The target is a bacterial 16S rRNA (guanine(1405)-N(7))-methyltransferase: MNINDALTSILASKKYRALCPDTVRRILTEEWGRHKSPKQTVEAARTRLHGICGAYVTPESLKAAAAALSAGDVKKALSLHASTKERLAELDTLYDFIFSAETPRRVLDIACGLNPLALYERGIASVWGCDIHQGLGDVITPFAREKDWDFTFALQDVLCAPPAEAGDLALIFKLLPLLEREQAGSAMALLQSLNTPRMAVSFPTRSLGGRGKGMEANYAAWFEGGLPAEFEIEDKKTIGTELIYLIKKNG

The starting design is a 67-residue minibinder: GPLGPFFPIKMPYDIYYLFLRIFRLYYGDDDDEDDDEELKEYLREKIKNMSPKMRDNLDDFLVFMSQ

This is the structural model for those sequences.
């Protein structure tokens, strides 16, 4: 069995058929040669894909979100995806902060989950969203067509292909730590690649118990100390469980 | 390390794969196409027999993955 056969096998499965092929190939490539057999390599890849996406995006949650949207209940749909559920009570505070200077006309939502639905509720005229699970796009796109809302979904792994889209503001919510985990330097490279003059970047704030050390402080030190010179931090604020930075690209 | 610069300890890859499989045990769905009950029982025994320090590291890992 070669990598192409392993890729086909994973994408044929019910659980992972909706994943970005570039993501699956990236993970298989990293696992290849680390295990005693191709079968063990595929199992390691499936286990990693579960921790990247499969634990957080399930057929049940997507079906329930689609049903909620068909009934016109956007808030219920947002409650059915973990990242937007966690943020739900703070959405007004969050977007009042992010849009404090001006409301953008076109937003790029990077690794978007179901968050584009929150942007619809805020009246954003144009949204481009990308993620690694097609099911997320399949939930939002019929709703957007029904509402005559300018929303586009791209099945895209930003580690493999940075967004080429232009817009007024990019949202990068709880993403940079995940990128840096996968490839050192990739977090700042993403920011440098984005074609927007402004960005909102967020980090989780929950502390890890065994160390006694706040994760918020660690993310803040890393981001503030490592942000390339072409960027300026315009503001920062902790809202609910997220540390939010508003940044501007100079140049 | 496989968890990048933000997880508080460096983790060998074999421990990382063990913790990922335990994460899948706790946060997996019932309709898993690779339903391996022998593996699940092995993982439950590994969890039962963990040292207190290793259990603390696992708990931190599970919180980290759930954010």

The binder's first helix lies along the target stretch from E43 to Y56, and an acidic loop after it reaches toward the target's K14 and R46. The binder's N-terminal loop and third helix cover a second patch, around the target's P177, E180, L208 and W222. All structures and outcomes here come from computational predictions of the interface, not from measurements.

## Mutant 1: positions 3 and 60

Against the starting design, L to W at position 3 with D to S at position 60 is predicted to leave binding about the same. L3 only grazes the target's R181, and W3 finds no lasting partner. S60 gives up the aspartate's contact with target L208 and its hydrogen bond to the target backbone at G209. The binder shifts, apparently absorbing these losses, and the starting design stays.

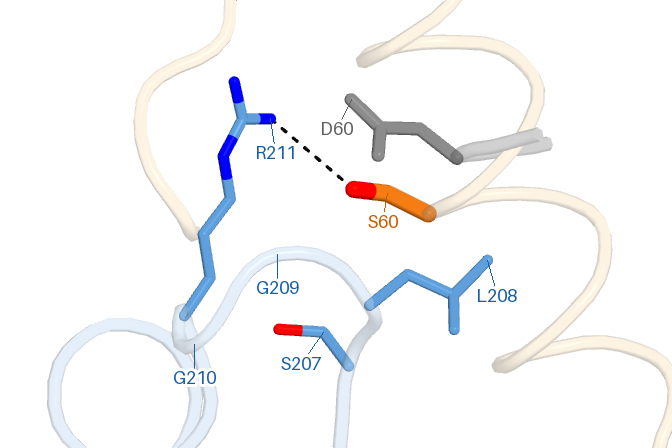
D to S at position 60, with the old side chain gray, the new one orange and target residues S207 to R211 blue. Throughout, dashed lines are the polar contacts of just the one model drawn; a bond that most other predictions lack is treated as absent in the text.

## Mutant 2: positions 24 and 34

The mutant with R to L at position 24 and D to M at position 34 is expected to bind far less avidly than the starting design. R24 normally pairs with the target's E43 and hydrogen-bonds to its T47, while D34 pairs with its R46. Hydrophobic replacements cannot make these links, a plausible cause, though the mutant has no reliable pose to inspect.

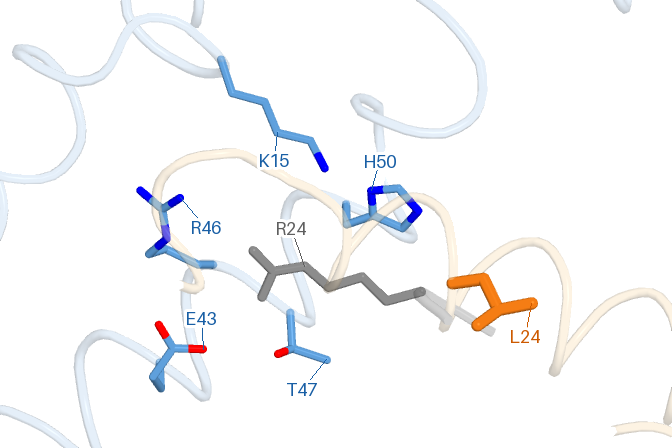
R to L at position 24, laid onto the earlier pose near target E43, R46, T47 and H50.

## Mutant 3: positions 17 and 60

With Y to L at position 17 and D to N at position 60, the predicted interaction benefits. Y17 merely brushes the target's H35, whereas L17 settles against its A44 and T47, small residues that may suit a compact hydrophobic neighbor. N60 retains little contact with target L208. The binder shifts, so that I9 replaces F6 against the target's P177 and E180, and M11 makes a backbone hydrogen bond to target R181. Both mutations carry forward.

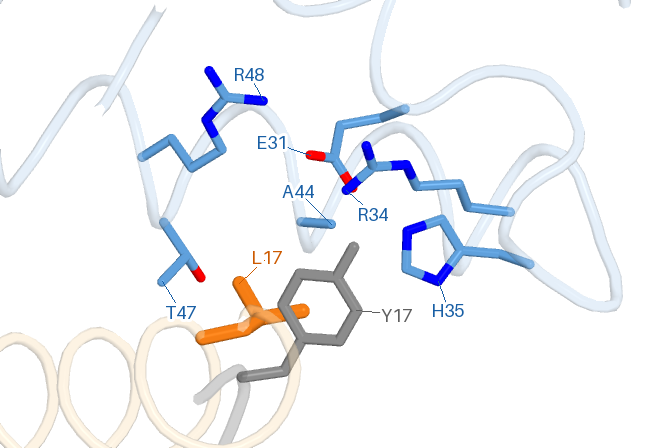
Y to L at position 17, near target H35, A44, T47 and R48.

## Mutant 4: positions 17 and 24

With L to I at position 17 and R to V at position 24 included, the binder is expected to fall far short of the best design so far. Residue 17 trades the target's A44 and T47 for its R48, and V24 loses the hydrogen bond to target T47. Both newcomers are also beta-branched, which may strain the first helix.

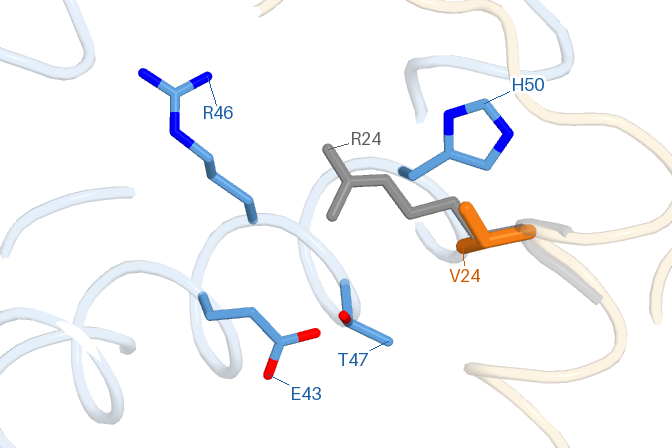
R to V at position 24, near target R46, T47 and H50.

## Mutant 5: positions 9 and 20

Against the best design so far, I to T at position 9 with L to A at position 20 is predicted to make a poorer binder. T9 lets go of the target's P177 and E180, and A20 no longer reaches its R48. Lost hydrophobic contact at either spot could explain the drop.

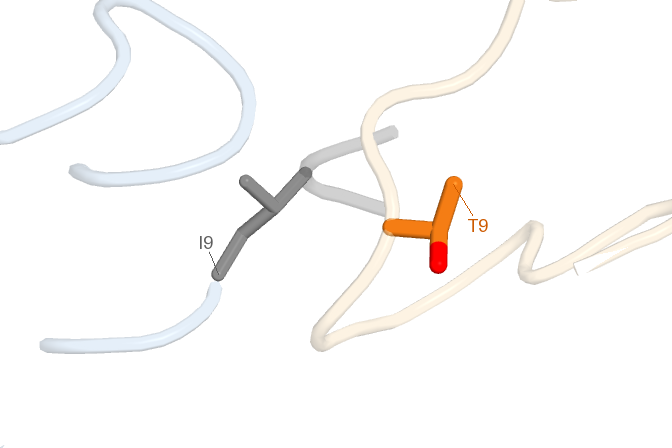
I to T at position 9, with the old binder laid onto the new pose and no target residue close enough to draw.

## Mutant 6: positions 11 and 31

The mutant with M to E at position 11 and D to Y at position 31 is predicted to bind much less avidly than the best design so far. Beforehand, M11 makes a backbone hydrogen bond to target R181, and D31 has no regular partner. A glutamate might be repelled by the target's nearby E180 and E182, but without a trustworthy pose this is conjecture.

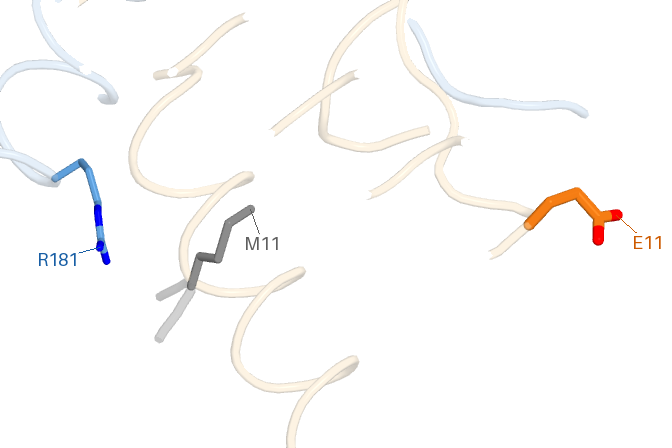
M to E at position 11, laid onto the earlier pose beside target R181.

## Mutant 7: positions 6 and 9

With F to M at position 6 and I to T at position 9, the predicted interaction is essentially unaffected. M6 keeps the phenylalanine's contact with the target's W222 and adds its Y219, while T9 still touches target E180. Tolerance of T9 here hints that position 20 is the trouble in mutant 5, although M6 could be compensating. Neither mutation is kept.

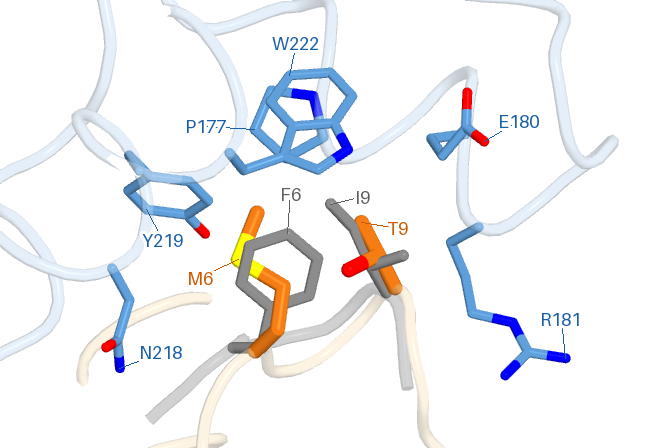
F to M at position 6 and I to T at position 9, near target P177, E180, Y219 and W222.

## Mutant 8: positions 10 and 60

Carrying K to F at position 10 and N to D at position 60, the binder is expected to track the best design so far closely. K10 has no stable contact, and F10 only skims target W222. D60 gains a hydrogen bond to the target's S207 and a salt bridge to its R211, perhaps offset by the cost of stripping water from these polar groups. Both mutations are set aside.

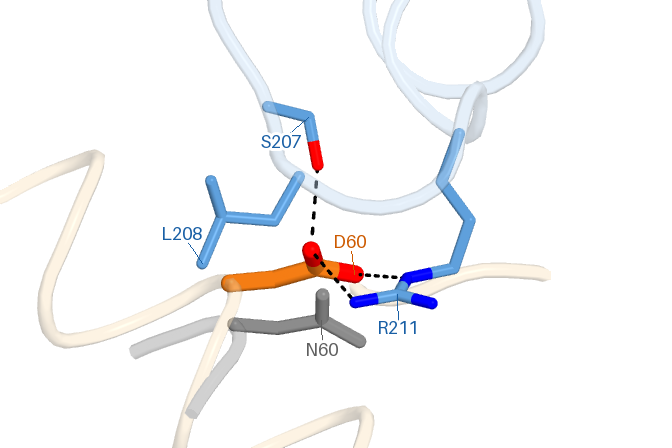
N to D at position 60, near target S207, L208 and R211.

## Mutant 9: positions 20 and 23

Against the best design so far, L to N at position 20 with F to K at position 23 is predicted to make a far poorer binder. The F23 ring rests on the target's H50, G51, A55 and Y56, a largely uncharged surface that lysine hardly engages. N20 leaves the target's R48 for its T47, and the binder shifts, losing the contacts of I9 and M11. This helix face seems to need hydrophobic side chains.

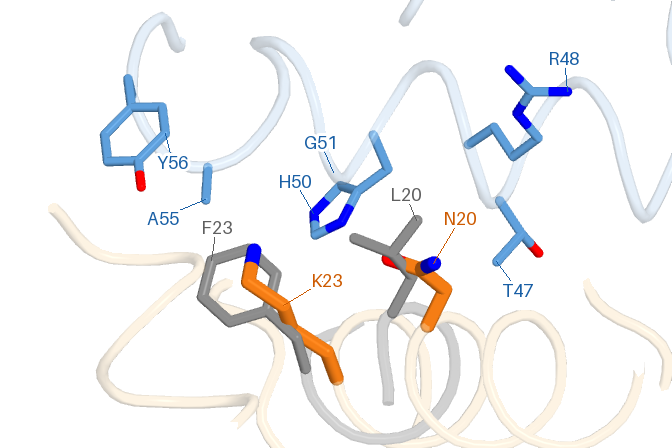
L to N at position 20 and F to K at position 23, near target R48, H50, G51, A55 and Y56.

## Mutant 10: positions 7 and 53

The mutant with F to N at position 7 and K to E at position 53 is predicted to bind more avidly than the best design so far. Direct contacts do not explain it: N7 loses a backbone hydrogen bond to target Y219, and residue 53 has no steady partner before or after. The effect may be indirect, as P8 now meets the target's M215 and Y219, and D56 pairs with its R211. Both mutations carry forward.

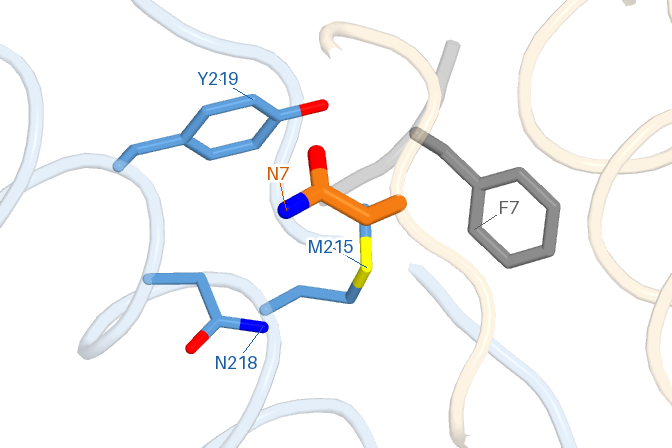
F to N at position 7, near target M215, N218 and Y219.

## Mutant 11: positions 23 and 24

With F to Y at position 23 and R to T at position 24, the predicted interaction suffers badly. Y23 holds most of the phenylalanine's contacts but loses target Y56. The short T24 keeps the target's H50 but loses its R46 and the hydrogen bond to its T47. The added ring hydroxyl, the missing arginine or both could be responsible.

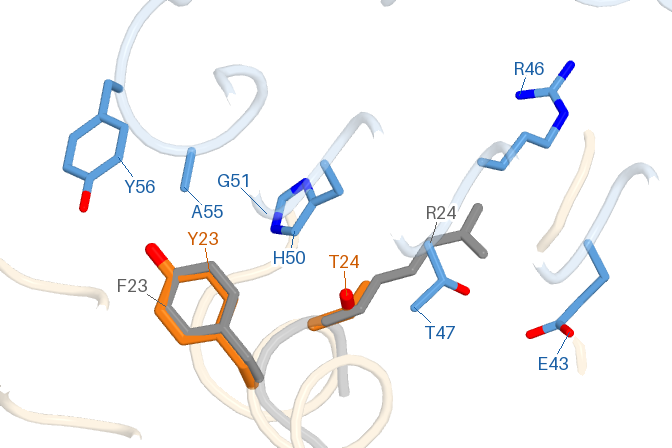
F to Y at position 23 and R to T at position 24, near target R46, T47, H50 and Y56.

## Mutant 12: positions 16 and 35

With Y to W at position 16 and D to F at position 35 included, the binder is expected to outbind the best design so far. Y16 touches the target's R181 and hydrogen-bonds to its E182. W16 gives up that bond but spans target R48, R181 and E182, and a broad indole ring often sits well against arginines. Residue 35, previously unengaged, makes only glancing contact with target E43. Both mutations carry forward, their contributions unseparated.

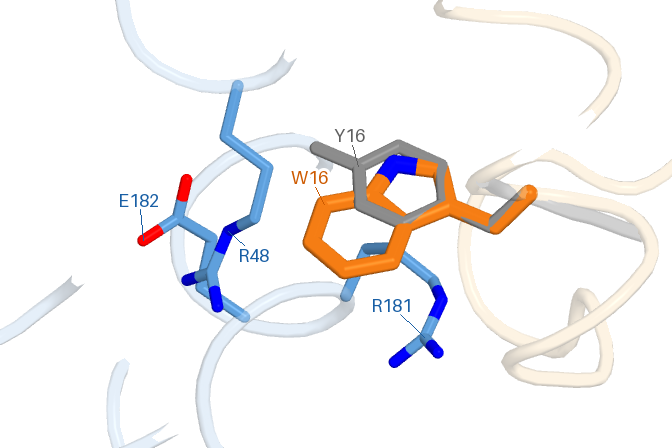
Y to W at position 16, near target R48, R181 and E182.

## Mutant 13: positions 32 and 67

Against the best design so far, D to E at position 32 with Q to D at position 67 is predicted to leave binding about unchanged. E32 keeps the charge and the salt bridges to the target's K15 and R46. D67 stays on target P204 but sheds the glutamine's hydrogen bonds, suggesting that these bonds at the chain's end add little. Neither mutation is kept.

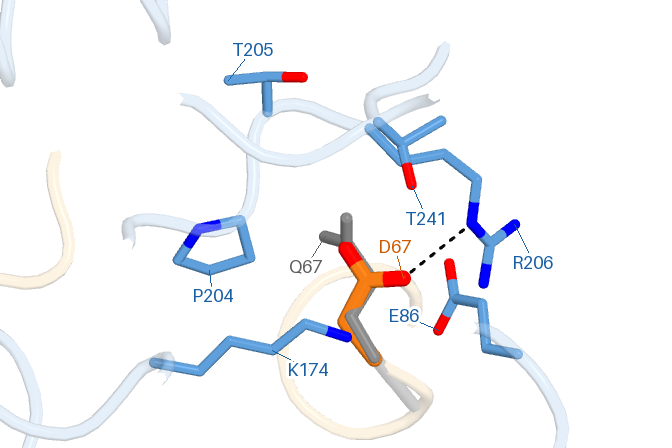
Q to D at position 67, near target K174, P204, T205 and R206.

## Mutant 14: positions 34 and 36

The mutant with D to N at position 34 and D to Y at position 36 is expected to bind about as well as the best design so far. N34 still touches target R46 but loses the salt bridge, while Y36 leans on target K39, which D36 scarcely reaches. That bridge appears replaceable, which casts suspicion on position 24 in mutant 2. The pair is not carried forward.

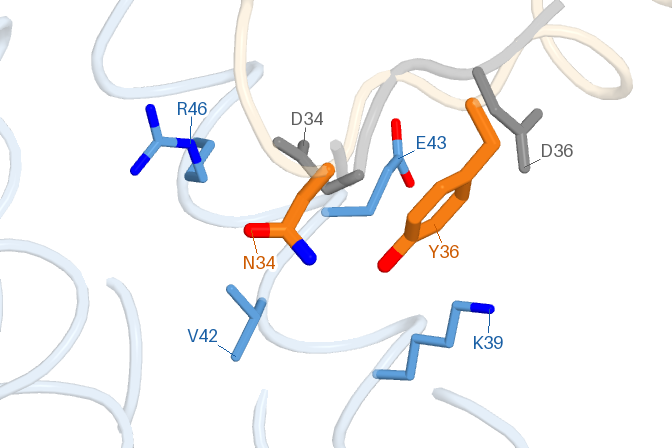
D to N at position 34 and D to Y at position 36, near target K39, V42, E43 and R46.

## Mutant 15: positions 5 and 9

With P to R at position 5 and I to M at position 9, the predicted interaction is largely unaffected. Residue 5 goes from no regular contact to a light touch on target G214. M9 covers the target's P177, E180, Y219 and W222 just as I9 does, so either hydrophobic shape seems to fit. The best design so far stands.

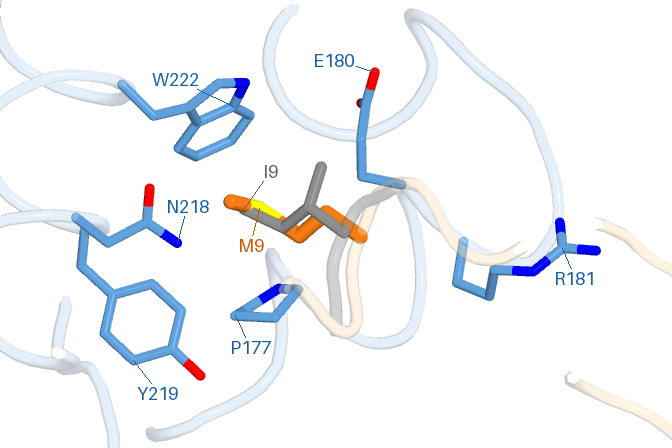
I to M at position 9, near target P177, E180, Y219 and W222.

## Mutant 16: positions 21 and 23

Carrying R to Y at position 21 and F to L at position 23, the binder is expected to underperform the best design so far. Y21 swaps a salt bridge with the target's E43 for a hydrogen bond to its backbone at A44. L23 only grazes the target's H50 and G51, probably lacking the ring's reach. Either loss could matter.

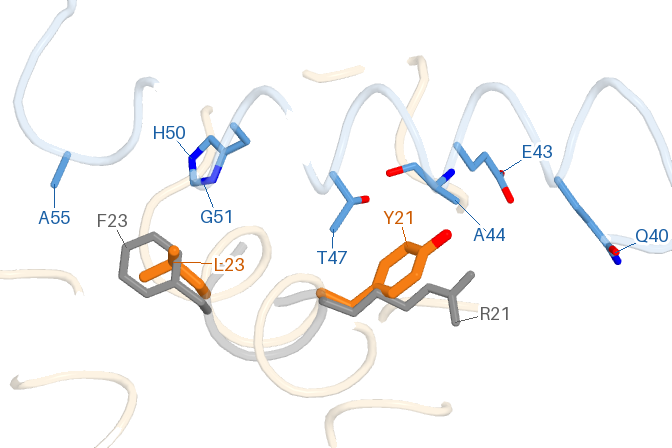
R to Y at position 21 and F to L at position 23, near target E43, A44, H50 and G51.

## What the target wants

The best design overall combines the mutations of mutants 3, 10 and 12, and is predicted to bind far better than the start: GPLGPFNPIKMPYDIWLLFLRIFRLYYGDDDDEDFDEELKEYLREKIKNMSPEMRDNLDNFLVFMSQ

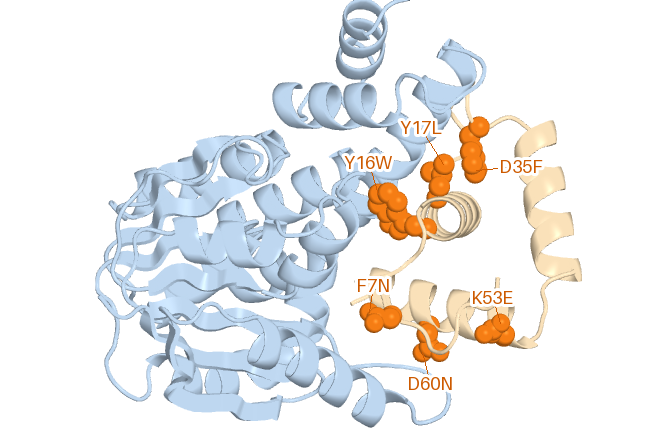
The final complex, with the target pale blue, the binder pale orange and side chains that differ from the start as orange spheres.

The predictions favor a first helix with a broad aromatic at position 16, leucines at 17 and 20, phenylalanine at 23 against the target's H50 to Y56 stretch, and arginine at 24 bonding to its T47. Every mutant that alters position 20, 23 or 24 is predicted to bind worse, though each carries two mutations, so single assignments remain inferences.

Around that helix, the favored design places hydrophobic I9 and F64 against the target's P177, bonds M11 to its R181, and offers acidic side chains to its K15, R46 and R211. Positions 60 and 67 and parts of the acidic loop look more forgiving. The changes to avoid, on these predictions, are small or polar residues at 20, replacements for F23 or R24, and possibly a negative charge at 11.